Client: My target is an anti-anti-sigma factor from Streptomycetaceae: MTALPSPLLTVTAEEGPGWVRLRLTGDLDYDTSSELVARAMEQLAARPGLDELYLDCAGLEMCDSMGVSALLQVHRDTAARRVRLHVEEAPPFLDRIMRITGIDHLFARQEQKDRRPARGAGEEGPSDPHPSPTS

My starting nanobody is: QVQLVESGGGLVQAGDSLRLSCAASGLTSSLFAAGWFRQAPGREREFVASINVELNEKYGTDSVKGRFAISRDNAKNTMYLQMNSLKPEDTAVYYCAALFTDDGGGLEDYWGQGTQVTVSS

How does it sit?

Consultant: It covers a mostly helical patch. With each chain numbered sequentially, the binder's F37, A97, L99, D109 and W111 surround the target's I100. Binder F32, A33 and S50 meet target T101, while L107 in CDR3 lies against target D64, S65 and I97. Nothing here is measured in a lab: structures and effects alike are computed predictions.

Client: Does S50V/A98S raise, lower or preserve binding?

Consultant: It lowers predicted binding. The binder's S50 in CDR2 rests against target T101, and A98 in CDR3 grazes target I100. The mutant has no reliable pose, and the two replacements cannot be judged separately.

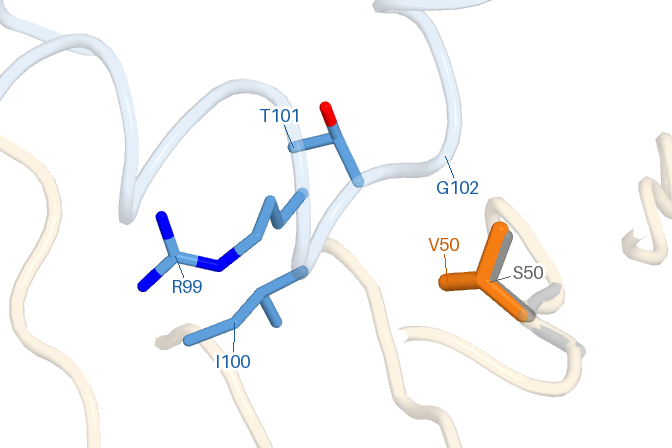
S50V overlaid on the earlier pose near target I100, T101 and G102, with the old side chain gray, the new one orange and target residues blue. Dashes in these pictures mark polar contacts in a single prediction; only those that persist from model to model count as bonds in the text.

Client: Does L99P/G106E give the target a stronger partner than the incumbent?

Consultant: No, a weaker one is predicted. In CDR3, L99 covers target I97 and I100, and G106 brushes target D64. No dependable pose emerges. Proline may distort the loop, or glutamate may repel that aspartate.

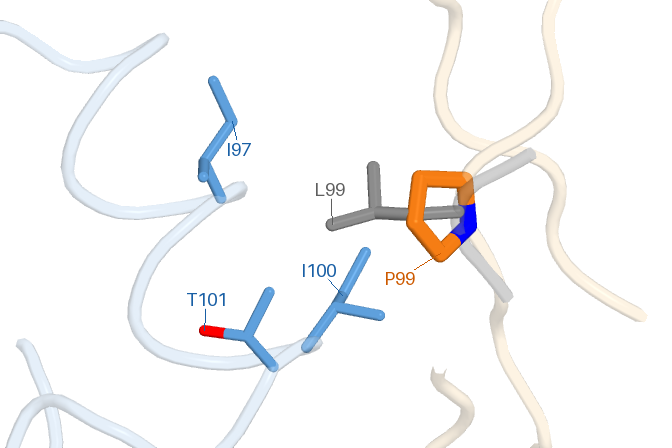
L99P overlaid on the earlier pose near target I97, I100 and T101.

Client: Does F32Y show enhanced affinity?

Consultant: Yes, enhanced in the prediction, so it becomes the incumbent. This CDR1 ring touches target S65, V68 and T101 before and after, though the pose shifts. A hydroxyl may suit those partly polar surroundings, but the ring's contacts don't explain the gain.

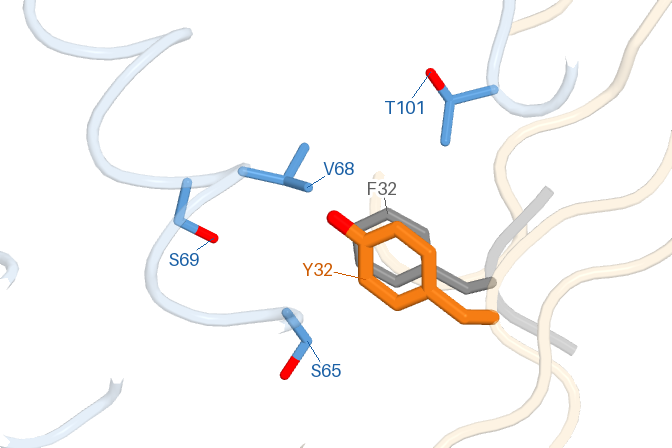
F32Y beside target S65, V68 and T101.

Client: Say what A34W/A98V does to the interaction.

Consultant: It greatly loosens the modelled interaction. Both binder alanines, in CDR1 and CDR3, only skim target I100, and the mutant finds no convincing pose. There may be too little room for the added bulk.

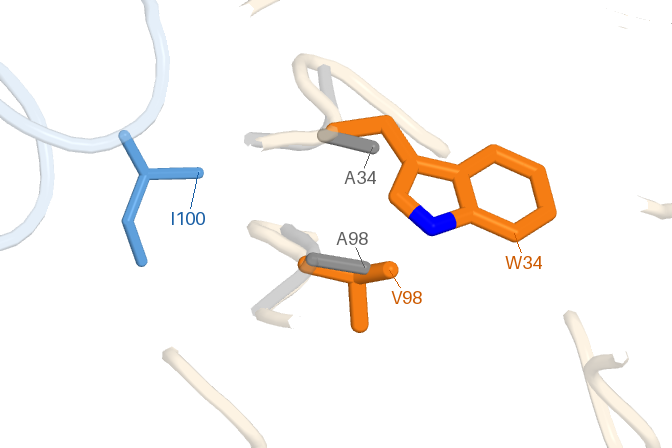
A34W/A98V overlaid on the earlier pose near target I100.

Client: Which way does S50H/A98Y move binding?

Consultant: Sharply down, by prediction. In the incumbent, S50 hydrogen-bonds to the backbone of target G102, and A98 lies just within reach of target I100. With two rings in their place the pose is uncertain, perhaps through crowding.

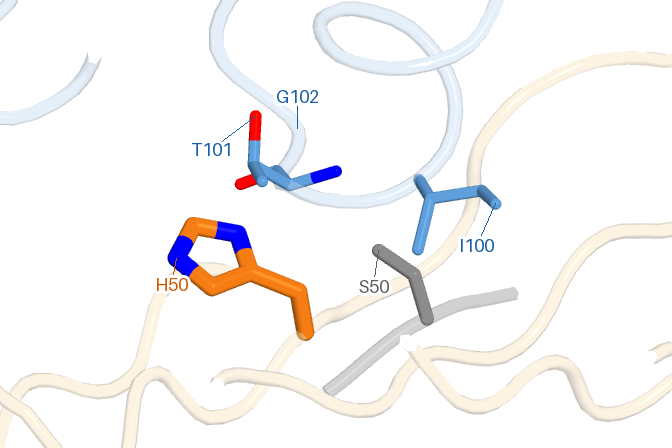
S50H near target I100, T101 and G102.

Client: Does S50E make a stronger partner?

Consultant: No, a far weaker one is expected, with no trustworthy pose. This replacement isolates binder position 50. Serine's short hydroxyl reaches the backbone of target G102, where a longer, charged glutamate probably cannot fit.

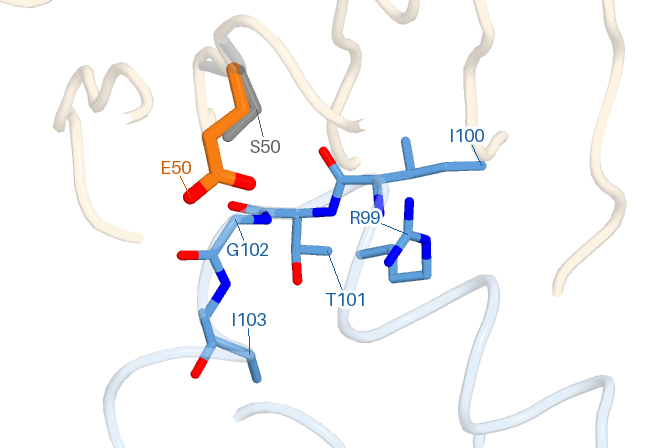
S50E overlaid on the earlier pose near target I100, T101 and G102.

Client: Is affinity enhanced with Y32N/Y59F?

Consultant: No, predicted affinity is diminished. Asparagine at binder position 32 loses target V68 and only brushes S65 and T101. In CDR2, F59 keeps the tyrosine's contacts with target G102 and H105 and adds L72. As the pose shifts, binder E54 hydrogen-bonds to target S65 and binder L107 leaves it. Losing the ring at 32 is a plausible cause, though not isolated.

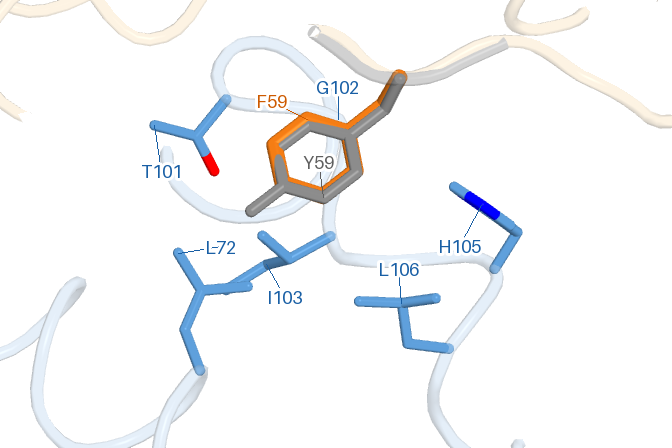
Y59F near target L72, G102 and H105, with the old binder overlaid on the new pose.

Client: What does S50W do to the interaction?

Consultant: It loosens it severely in the prediction. A large indole replaces the hydroxyl that bonds to target G102, and no credible pose remains. Space looks scarce here.

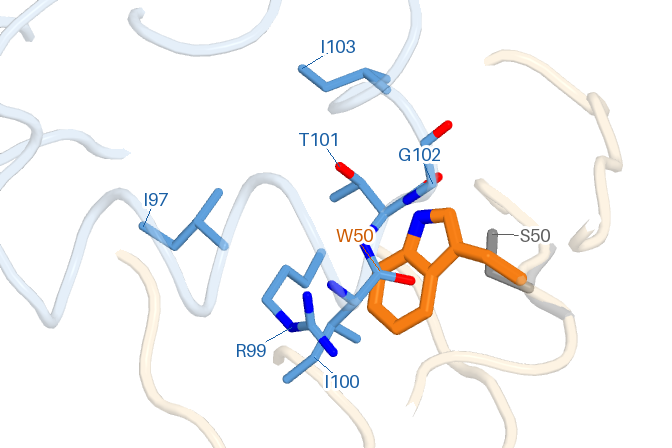
S50W overlaid on the earlier pose near target I100, T101 and G102.

Client: Does D109S raise, lower or preserve binding?

Consultant: It lowers predicted binding steeply. The incumbent's D109, in CDR3, forms a salt bridge with target R96, while serine makes no lasting contact. The pose shifts and binder Y59 loses target G102. The charge pair appears to be an anchor.

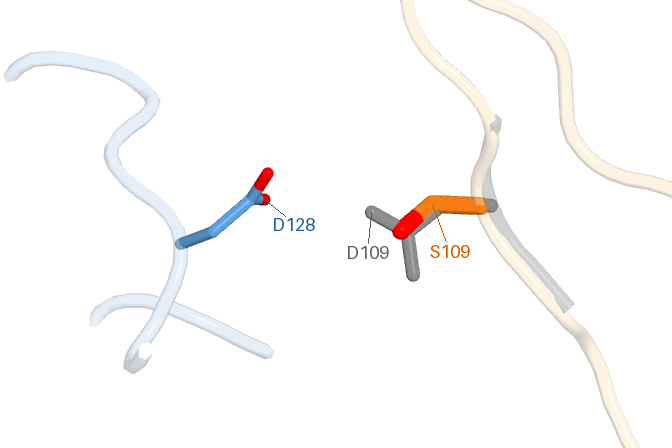
D109S with target D128, the old binder overlaid on the new pose.

Client: Does G106R give the target a stronger partner?

Consultant: Yes, a stronger one is predicted, and it is the new incumbent. The binder's glycine grazes target D64, and arginine grazes both D64 and M62. The pose moves, and binder L55 loses target L72. Positive charge near the aspartate may help, although no salt bridge appears.

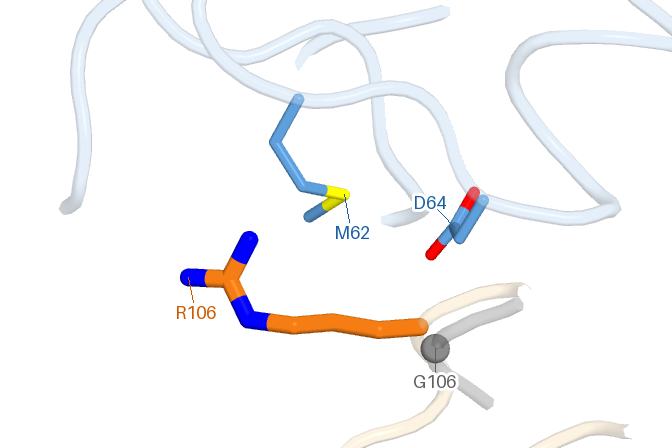
G106R near target M62 and D64, with the old binder overlaid on the new pose.

Client: Does K58T/D109E show enhanced affinity?

Consultant: Yes, computed affinity is enhanced, and both replacements carry forward. Binder position 58 in CDR2 makes no stable contact either way. The longer E109 keeps the salt bridge to target R96 and also reaches I100.

In the shifted pose, binder N52 and G105 gain hydrogen bonds to the backbones of target T101 and S65 respectively, and binder L55 regains target L72. Binder F47 and Y59 lose target G102, and S50 loses a bond to target T101. Glutamate's reach is a plausible explanation, but K58T may contribute.

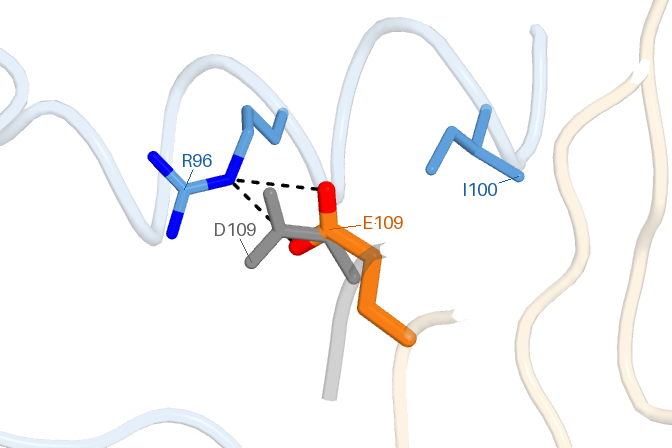
D109E beside target R96 and I100.

Client: Say what A34K/Y59S does to the interaction.

Consultant: It loosens the predicted interaction greatly. Lysine at binder position 34 skims target I100, as alanine does. S59 trades the tyrosine's contact with target H105 for a hydrogen bond to the G102 backbone. Binder N52 and G105 each lose a hydrogen bond, while Y32, F47 and S50 gain contacts. Either a crowded lysine or the missing ring could be responsible.

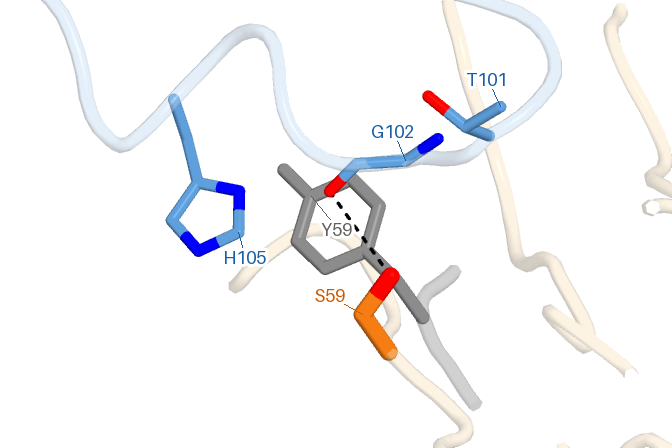
Y59S near target T101, G102 and H105.

Client: Which way does T101V, in the binder's CDR3, move binding?

Consultant: Up, by prediction, making this mutant the incumbent. Threonine and valine both touch target S65 only lightly, so the contacts don't explain it. Swapping a hydroxyl for a methyl may favor the loop's bound shape.

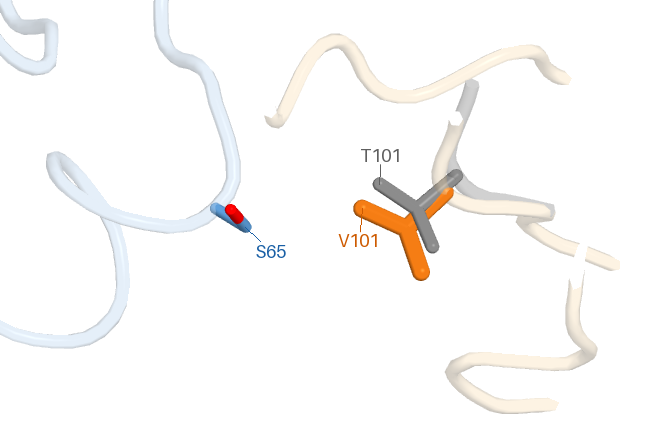
The binder's T101V near target S65.

Client: Does A98Y alone make a stronger partner?

Consultant: No, a weaker one is expected. The tyrosine loses alanine's light touch on target I100. Binder L99 also loses target I97 and I100, and E109 loses I100, suggesting that the bulk displaces neighboring CDR3 residues.

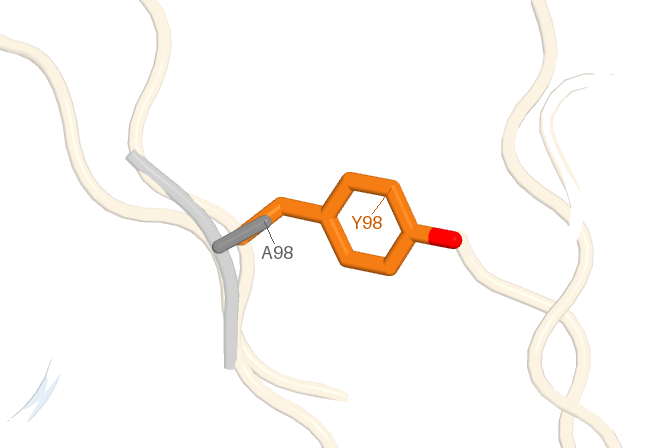
A98Y with the old binder overlaid on the new pose and no target residue close enough to draw.

Client: Is affinity enhanced with S50Y?

Consultant: No, predicted affinity is greatly diminished, and the pose is unresolved. Tyrosine has a hydroxyl, but presumably holds it too far out to replace serine's bond to target G102.

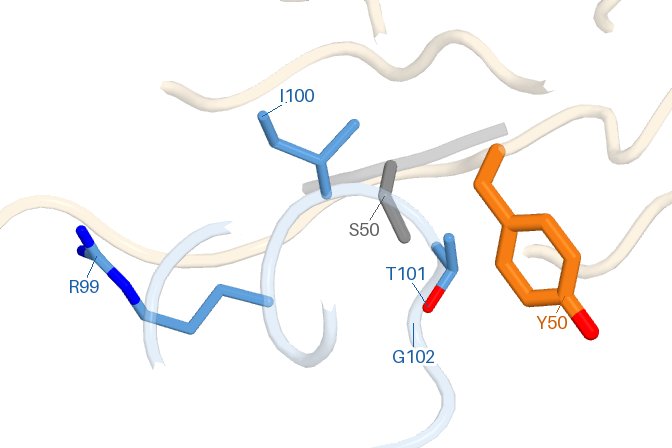
S50Y near target I100, T101 and G102.

Client: What does G104Y do to the interaction?

Consultant: Nothing notable; the modelled interaction holds, and the incumbent stays. Either residue at this CDR3 position only brushes target D64, so the ring probably points away from the interface.

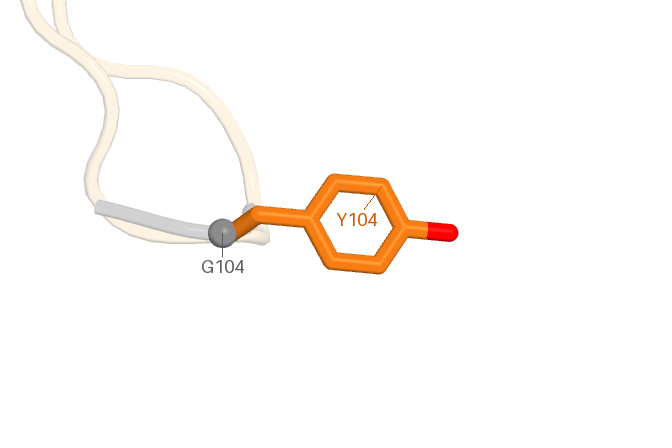
G104Y with the old binder overlaid on the new pose and no target residue close enough to draw.

Client: Does L99F/G104R raise, lower or preserve binding?

Consultant: It lowers predicted binding. Binder F99 keeps leucine's contacts with target I97 and I100 and adds R96, but E109 loses target I100. R104 gives up glycine's faint contact with target D64. The ring may crowd the glutamate, though arginine's share is unknown.

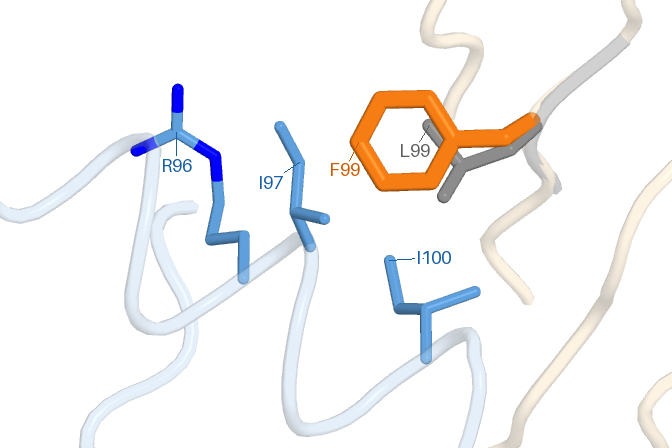
L99F near target R96, I97 and I100, with the old binder overlaid on the new pose.

Client: Does Y59P/G104Y give the target a stronger partner?

Consultant: No, a weaker one is predicted. Binder P59 keeps target H105 and adds G102, while Y104 still grazes target D64. Binder E54 gains target L72, and E57 hydrogen-bonds to target H105, so the contacts don't explain the decline. Since G104Y alone is neutral, proline is the likelier cause, perhaps by straining the backbone.

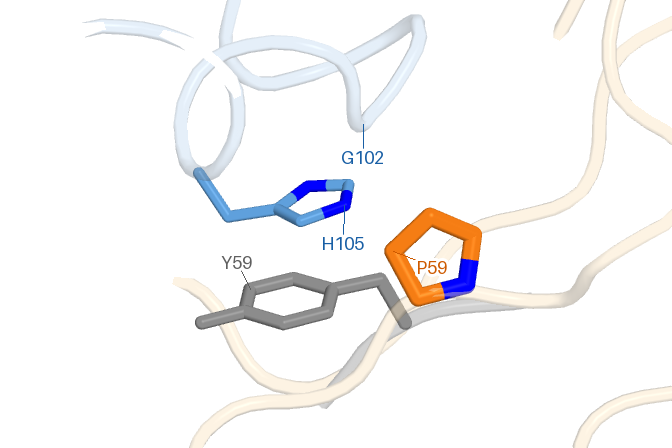
Y59P near target G102 and H105.

Client: Which design is best overall?

Consultant: The one carrying F32Y/K58T/T101V/G106R/D109E, with a confidently modelled interface and far better predicted binding than the start: QVQLVESGGGLVQAGDSLRLSCAASGLTSSLYAAGWFRQAPGREREFVASINVELNETYGTDSVKGRFAISRDNAKNTMYLQMNSLKPEDTAVYYCAALFVDDGGRLEEYWGQGTQVTVSS

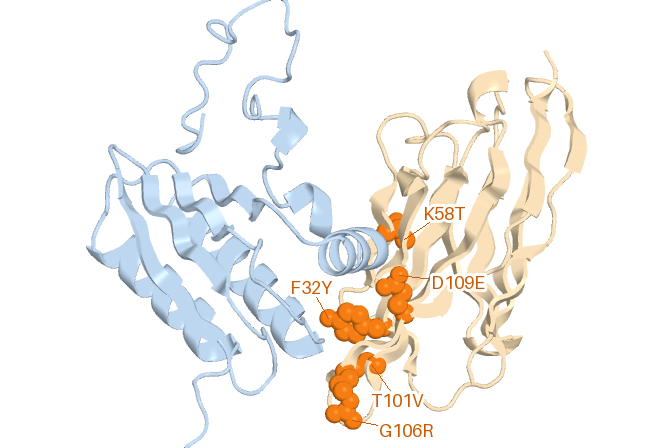
The whole final complex, with the target pale blue, the binder pale orange and side chains that differ from the start as orange spheres.

Client: What does this target want from a binder?

Consultant: The predictions favor a nonpolar cradle for target I97 and I100, built from binder A33, F37, A97, L99 and L107, with an acidic side chain at 109 to meet target R96. They favor serine at binder position 50, which joins N52 and G105 in hydrogen-bonding to the target's backbone. Tyrosine suits binder position 32, against target S65 and T101, and is worth keeping at 59, against target H105. At the binder's margins, arginine at 106 and valine at 101 help for less clear reasons, and 104 tolerates tyrosine.

They disfavor enlarging binder S50 or A98 and removing the charge at 109. Bulk at 34, proline at 59 or 99, and phenylalanine at 99 also look risky, though that evidence comes only from paired replacements.